User: The target is a SPOR domain-containing protein from a Cytophagales bacterium.

Target sequence: MPTTTGYEYQRGGHPFELRTGHHVVVAVFATYEGAERYTARLNYNGYPAAKFGYLSVREQYYVYISYSADDVGQARTERDRVRRINRDQFSKAWVLSVVDRE

Starting binder: SKNKVSLTKGDKRLVLEKTDSPNTYELELYEKKSDNRWIFIVYYYGTIDLTKEDAKDAAEFFDLDEDFIDEIFEKFKAQ

Expert: All structures and binding outcomes here are predicted from models of the target–binder complex, not measured.

User: The first trial is I39V, in the binder's fourth strand, where Ile39 rests against target Val57. What happens?

Expert: Predicted binding improves, and Val39 enters the working design. It still meets target Val57, so the contacts don't explain the gain.

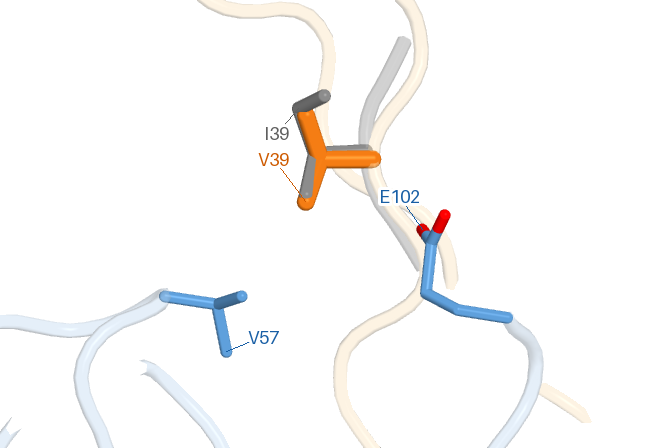
I39V beside target Val57 and Glu102, with the old side chain gray, the new one orange and target residues blue. Here and below, any dashes link polar atoms that lie close in one sampled model; only those that persist from model to model count as bonds in the text.

User: What about E53K? Binder Glu53, in the first helix, has no lasting contact with the target.

Expert: Predicted binding is greatly reduced. Lys53 puts a positive charge near target Arg79 and Arg83, which may repel it in this design.

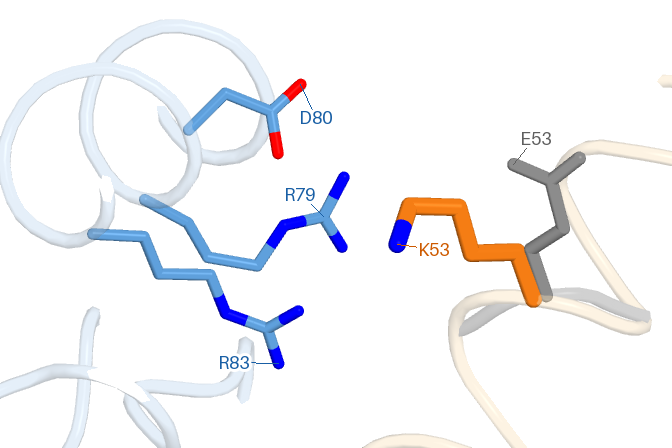
E53K with target Arg79, Asp80 and Arg83.

User: Next is E28D+Y45A. Binder Glu28, in the third strand, forms a salt bridge with target Arg101. Binder Tyr45, in the fourth, touches target His22 and Val72 and hydrogen-bonds through its backbone to Arg76.

Expert: The pair sharply reduces predicted binding, and no reliable complex emerges. Shortening the acid or removing the ring could be responsible.

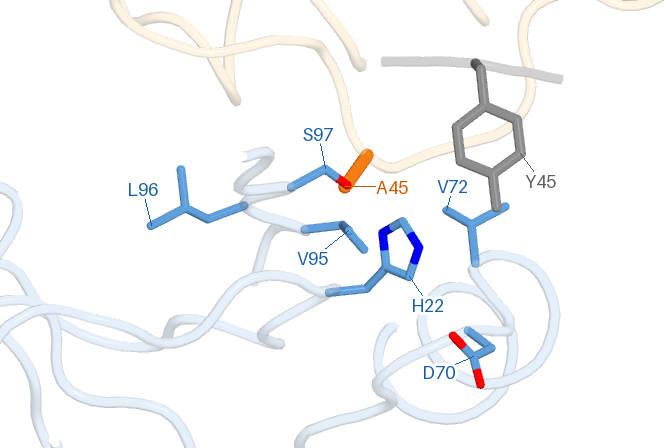
Y45A overlaid on the earlier pose, near target His22, Val72 and Leu96.

User: And V42T? Binder Val42, in the fourth strand, lies against target Leu96.

Expert: There is a large drop in predicted binding, with the binder's placement uncertain. Threonine trades a methyl for a hydroxyl, which may be costly beside leucine unless it finds a hydrogen-bond partner.

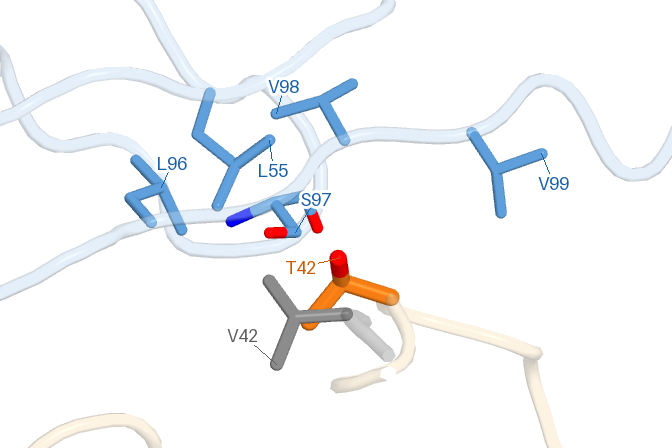
V42T overlaid on the earlier pose, with target Leu96 and Ser97.

User: How does E26K+L50V fare? Binder Glu26, in the third strand, pairs with target Arg101 in the working design, and binder Leu50, in the first helix, leans on target Arg76.

Expert: Predicted binding is reduced. Val50 still touches target Arg76, but Lys26 finds no stable partner, and binder Tyr45 leaves target His22. The lost salt bridge is a plausible cause, though neither swap is isolated.

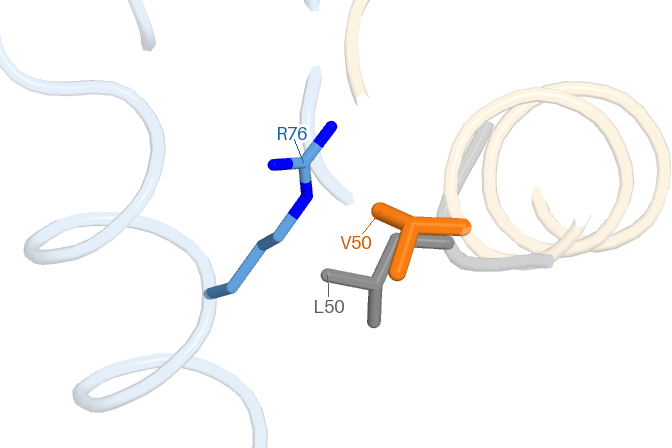
L50V beside target Arg76.

User: What does D57Q do? Binder Asp57, in the first helix, makes salt bridges to target Arg79 and Arg83.

Expert: It greatly reduces predicted binding and leaves no dependable pose. Neutral, longer glutamine probably cannot hold both arginines as aspartate does.

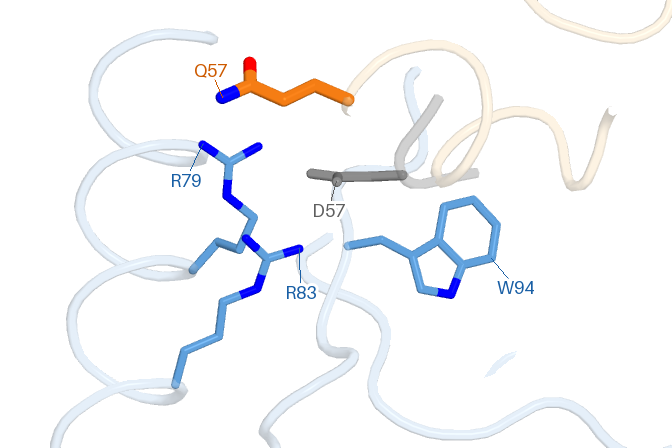
D57Q overlaid on the earlier pose, with target Arg79, Arg83 and Trp94.

User: Now G46A+L50F. Binder Gly46, in the fourth strand, only grazes target Arg76, which binder Leu50 also contacts.

Expert: Predicted binding falls steeply, and the binder has no clear position. Both swaps add bulk near that arginine, so crowding is possible.

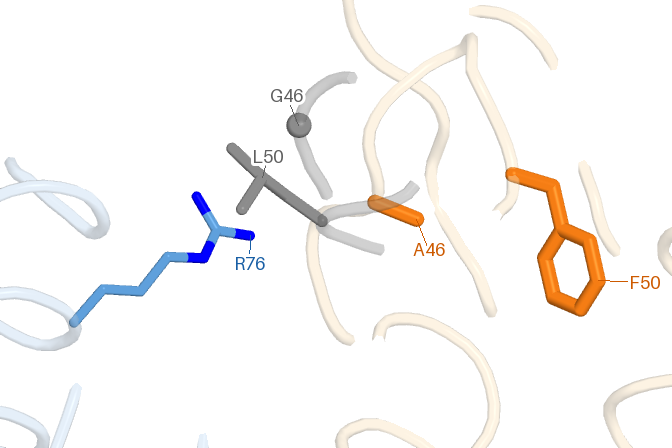
G46A+L50F overlaid on the earlier pose, beside target Arg76.

User: What about D57E, again at the binder aspartate bridging target Arg79 and Arg83?

Expert: Predicted binding is much reduced, without a reliable pose. Glutamate keeps the charge but, like glutamine, is one carbon longer, suggesting that reach matters here.

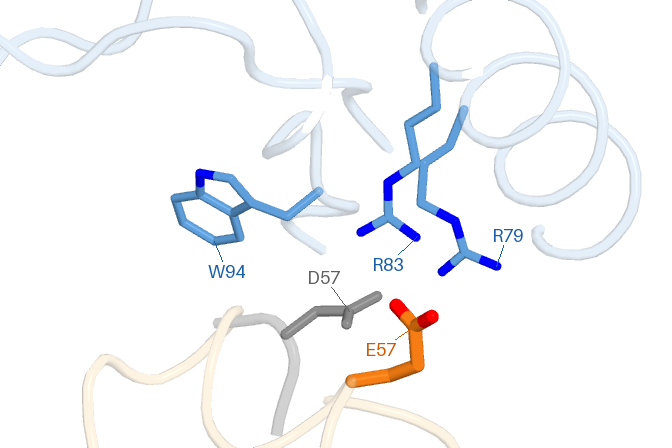
D57E overlaid on the earlier pose, with target Arg79, Arg83 and Trp94.

User: Next is E26D+E31L, both in the binder's third strand. Glu26 pairs with target Arg101, while Glu31 lies along target Arg58 and forms a salt bridge with it.

Expert: Together they strongly reduce predicted binding, and the modelled arrangement is uncertain. One acid is shortened and the other removed, possibly loosening the hold on both loop arginines.

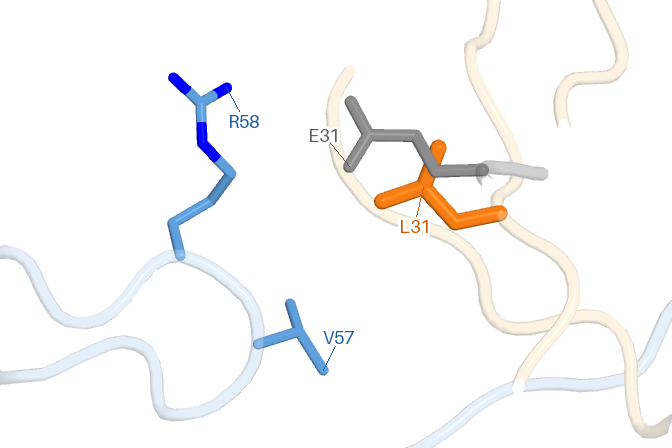
E31L with target Val57 and Arg58.

User: And Y45E+F61P? Binder Tyr45 contacts target His22, Val72 and Arg76. Binder Phe61, in the first helix, sits against target Trp94, its backbone hydrogen-bonding to target Arg58.

Expert: The loss of predicted binding is large, with no trustworthy pose. Proline may distort the helix, but the pair also removes two aromatic rings.

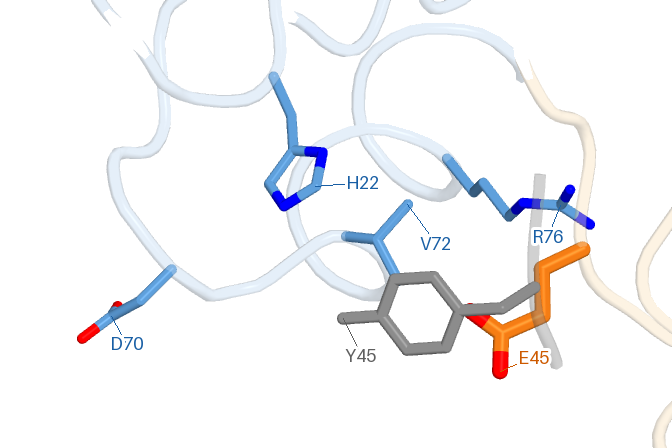
Y45E with target His22, Asp70, Val72 and Arg76.

User: How about V42T+F61Y? Binder Val42 touches target Leu96, and binder Phe61 meets target Trp94 and Arg58.

Expert: Predicted binding is improved, and both swaps join the working design. Thr42 hydrogen-bonds to the backbone of target Ser97. Tyr61 contacts target Val28 and Trp94 and keeps the backbone bond to Arg58, while binder Tyr45 loses target His22 and Val72. Since V42T alone does badly, Tyr61 makes the difference in this pairing, perhaps by seating the binder where the threonine hydroxyl has a partner.

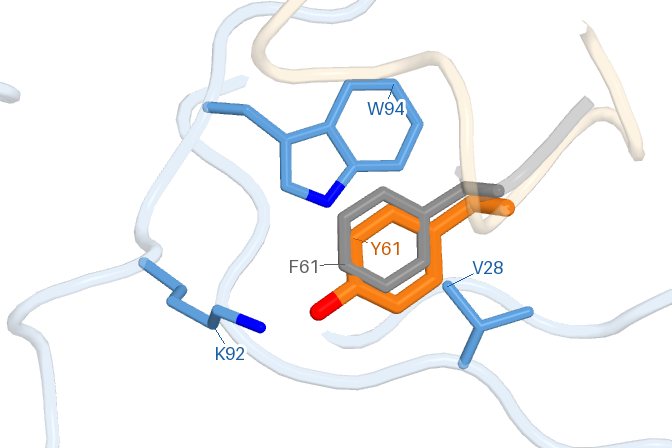
F61Y with target Val28, Lys92 and Trp94.

User: What happens with E28D alone, at the binder's salt bridge to target Arg101?

Expert: Predicted binding drops sharply, and the binder cannot be placed reliably. Aspartate is probably too short for that bridge, which could also explain the E28D+Y45A result.

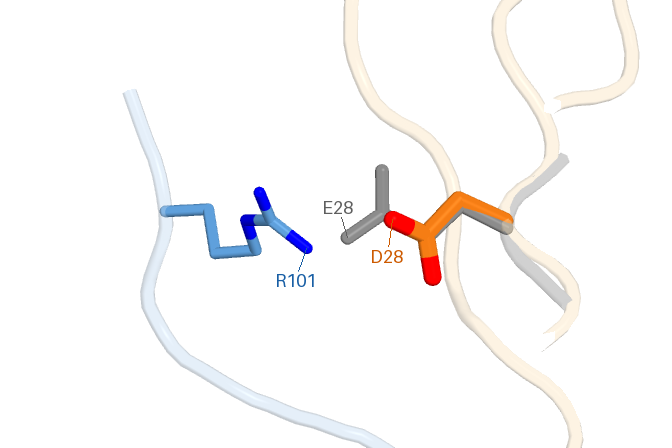
E28D overlaid on the earlier pose, beside target Arg101.

User: Next is Y45T+E53K. Binder Tyr45 now has only its backbone bond to target Arg76, and binder Glu53 has no regular partner.

Expert: This improves predicted binding, so the working design takes both. Thr45 preserves the backbone bond, which needs no ring, and threonine suits strands. Lys53 again sits near the positive target Arg79 and Arg83. The contacts don't explain why it is now tolerated; Thr45 or the swaps at binder positions 42 and 61 may matter.

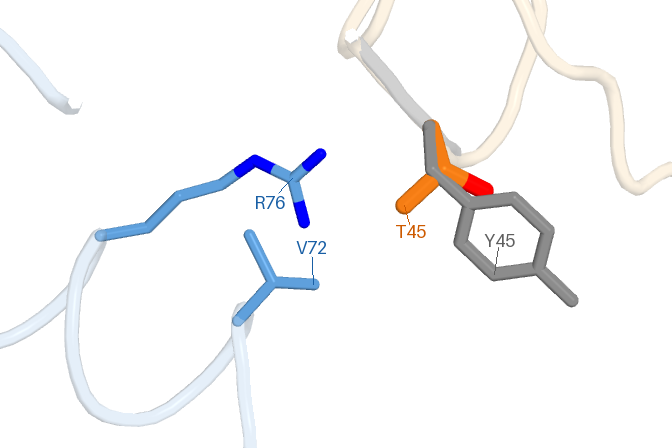
Y45T with target Val72 and Arg76.

User: And E31N+Y61A? Binder Glu31 packs and pairs with target Arg58. Binder Tyr61 covers target Val28 and Trp94, with a backbone bond to Arg58.

Expert: Predicted binding is reduced. Asn31 offers target Arg58 a hydrogen bond in place of the salt bridge. Ala61 keeps the backbone bond and touches target Trp94 but misses Val28. Either loss could account for the decline.

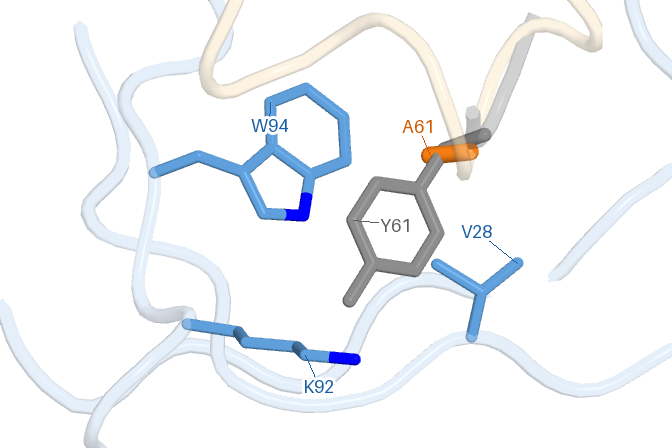
Y61A with target Val28, Lys92 and Trp94.

User: What about Y43Q+L50E? Binder Tyr43, in the fourth strand, lies over target Ser97 and Val99, and binder Leu50 rests on target Arg76.

Expert: The result is improved predicted binding, and both swaps enter the working design. Glu50 keeps the packing against target Arg76 and adds a salt bridge. Gln43 only brushes target Ser97, Val99 and Arg101, while binder Tyr44 gains a hydrogen bond to the backbone of target Val95 and packs against Val95 and Ser97. The charge pair and closer strand contact may both help, but neither swap is tested alone.

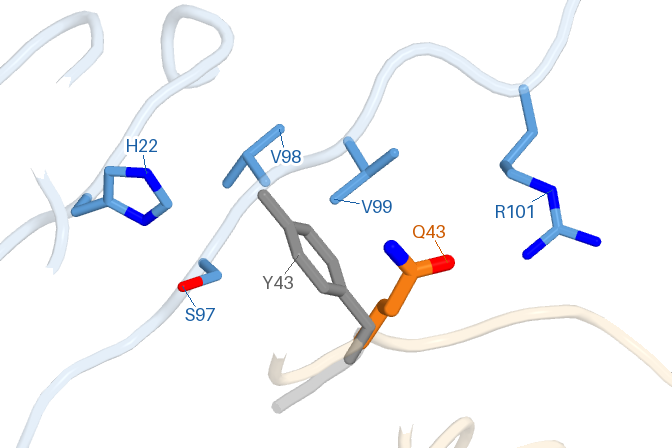
Y43Q with target Ser97, Val99 and Arg101.

User: Now D54W+Y61R. Binder Asp54, in the first helix, bridges target Arg76 and Arg79, while binder Tyr61 contacts target Val28, Trp94 and Arg58.

Expert: Predicted binding is greatly reduced, with no credible pose. The pair removes an acid from between two arginines and puts a positive charge on a hydrophobic patch, both likely unfavorable.

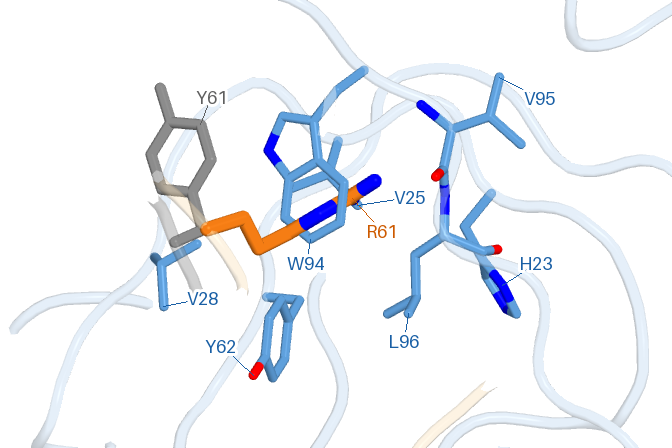
Y61R overlaid on the earlier pose, near target Val28, Trp94 and Leu96.

User: What does D54Y do, at the same binder aspartate between target Arg76 and Arg79?

Expert: It brings a steep fall in predicted binding and an uncertain complex. Tyrosine, like tryptophan, is bulky and neutral, so this site probably needs the small acid.

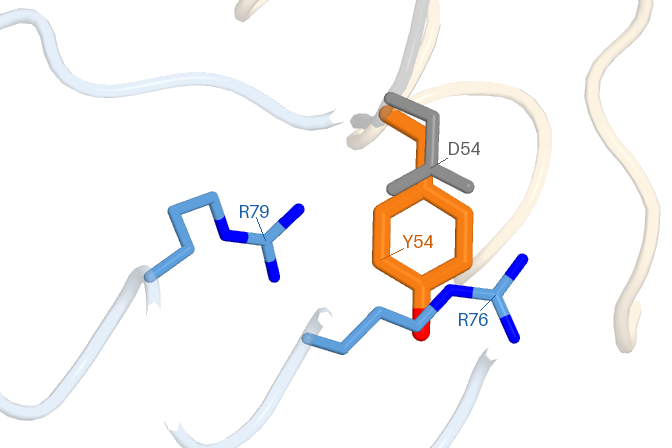
D54Y overlaid on the earlier pose, with target Arg76 and Arg79.

User: And E31W+T42E? Binder Glu31 pairs with target Arg58, and binder Thr42 bonds to the backbone of target Ser97.

Expert: Predicted binding is strongly reduced, and no pose is dependable. Tryptophan cannot form the salt bridge, and glutamate may be too long and charged to fit against the target's strand. Their effects can't be separated.

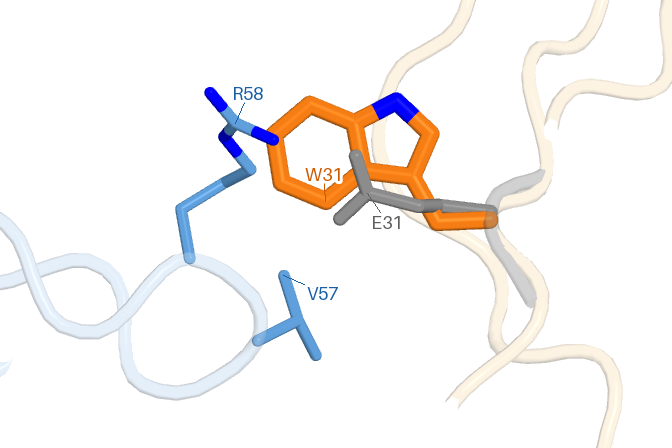
E31W overlaid on the earlier pose, with target Val57 and Arg58.

User: Which design is best overall?

Expert: The working design, carrying I39V+V42T+Y43Q+Y45T+L50E+E53K+F61Y. Its predicted binding is greatly improved over the start, and its interface is modelled with confidence.

Final binder: SKNKVSLTKGDKRLVLEKTDSPNTYELELYEKKSDNRWVFITQYTGTIDETKKDAKDAAEYFDLDEDFIDEIFEKFKAQ

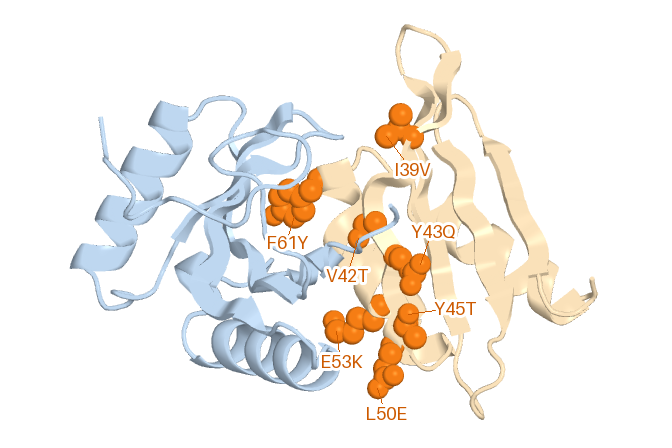
The final complex, with the target pale blue, the binder pale orange and side chains that differ from the start as orange spheres.

User: What does this target want from a binder?

Expert: The predictions favor acids of suitable length facing its arginines. Binder Glu50, Asp54 and Asp57 engage the target helix at Arg76, Arg79 and Arg83. On the target's loops, Arg101 pairs with binder Glu28, Arg58 with binder Glu31 and Asp63, and Lys92 with binder Glu60. Single swaps support Glu28, Asp54 and Asp57 most clearly; Glu31 is only changed in pairs, all with reduced predicted binding.

They also favor aromatic binder residues, Tyr61 and Phe62, over target Val28, Trp94 and Leu96. In the binder's fourth strand, Thr42 and Tyr44 hydrogen-bond to the target backbone at Ser97 and Val95, while hydrophobic Val39, Phe40 and Ile41 cover target Val57 and Val99.

The models argue against shortening binder Glu28, lengthening Asp57 or replacing Asp54 with a ring, and less directly against alanine, proline or arginine at binder position 61. Binder Thr42 and Lys53 depend on context: each sharply reduces predicted binding when introduced alone, yet both belong to the best design.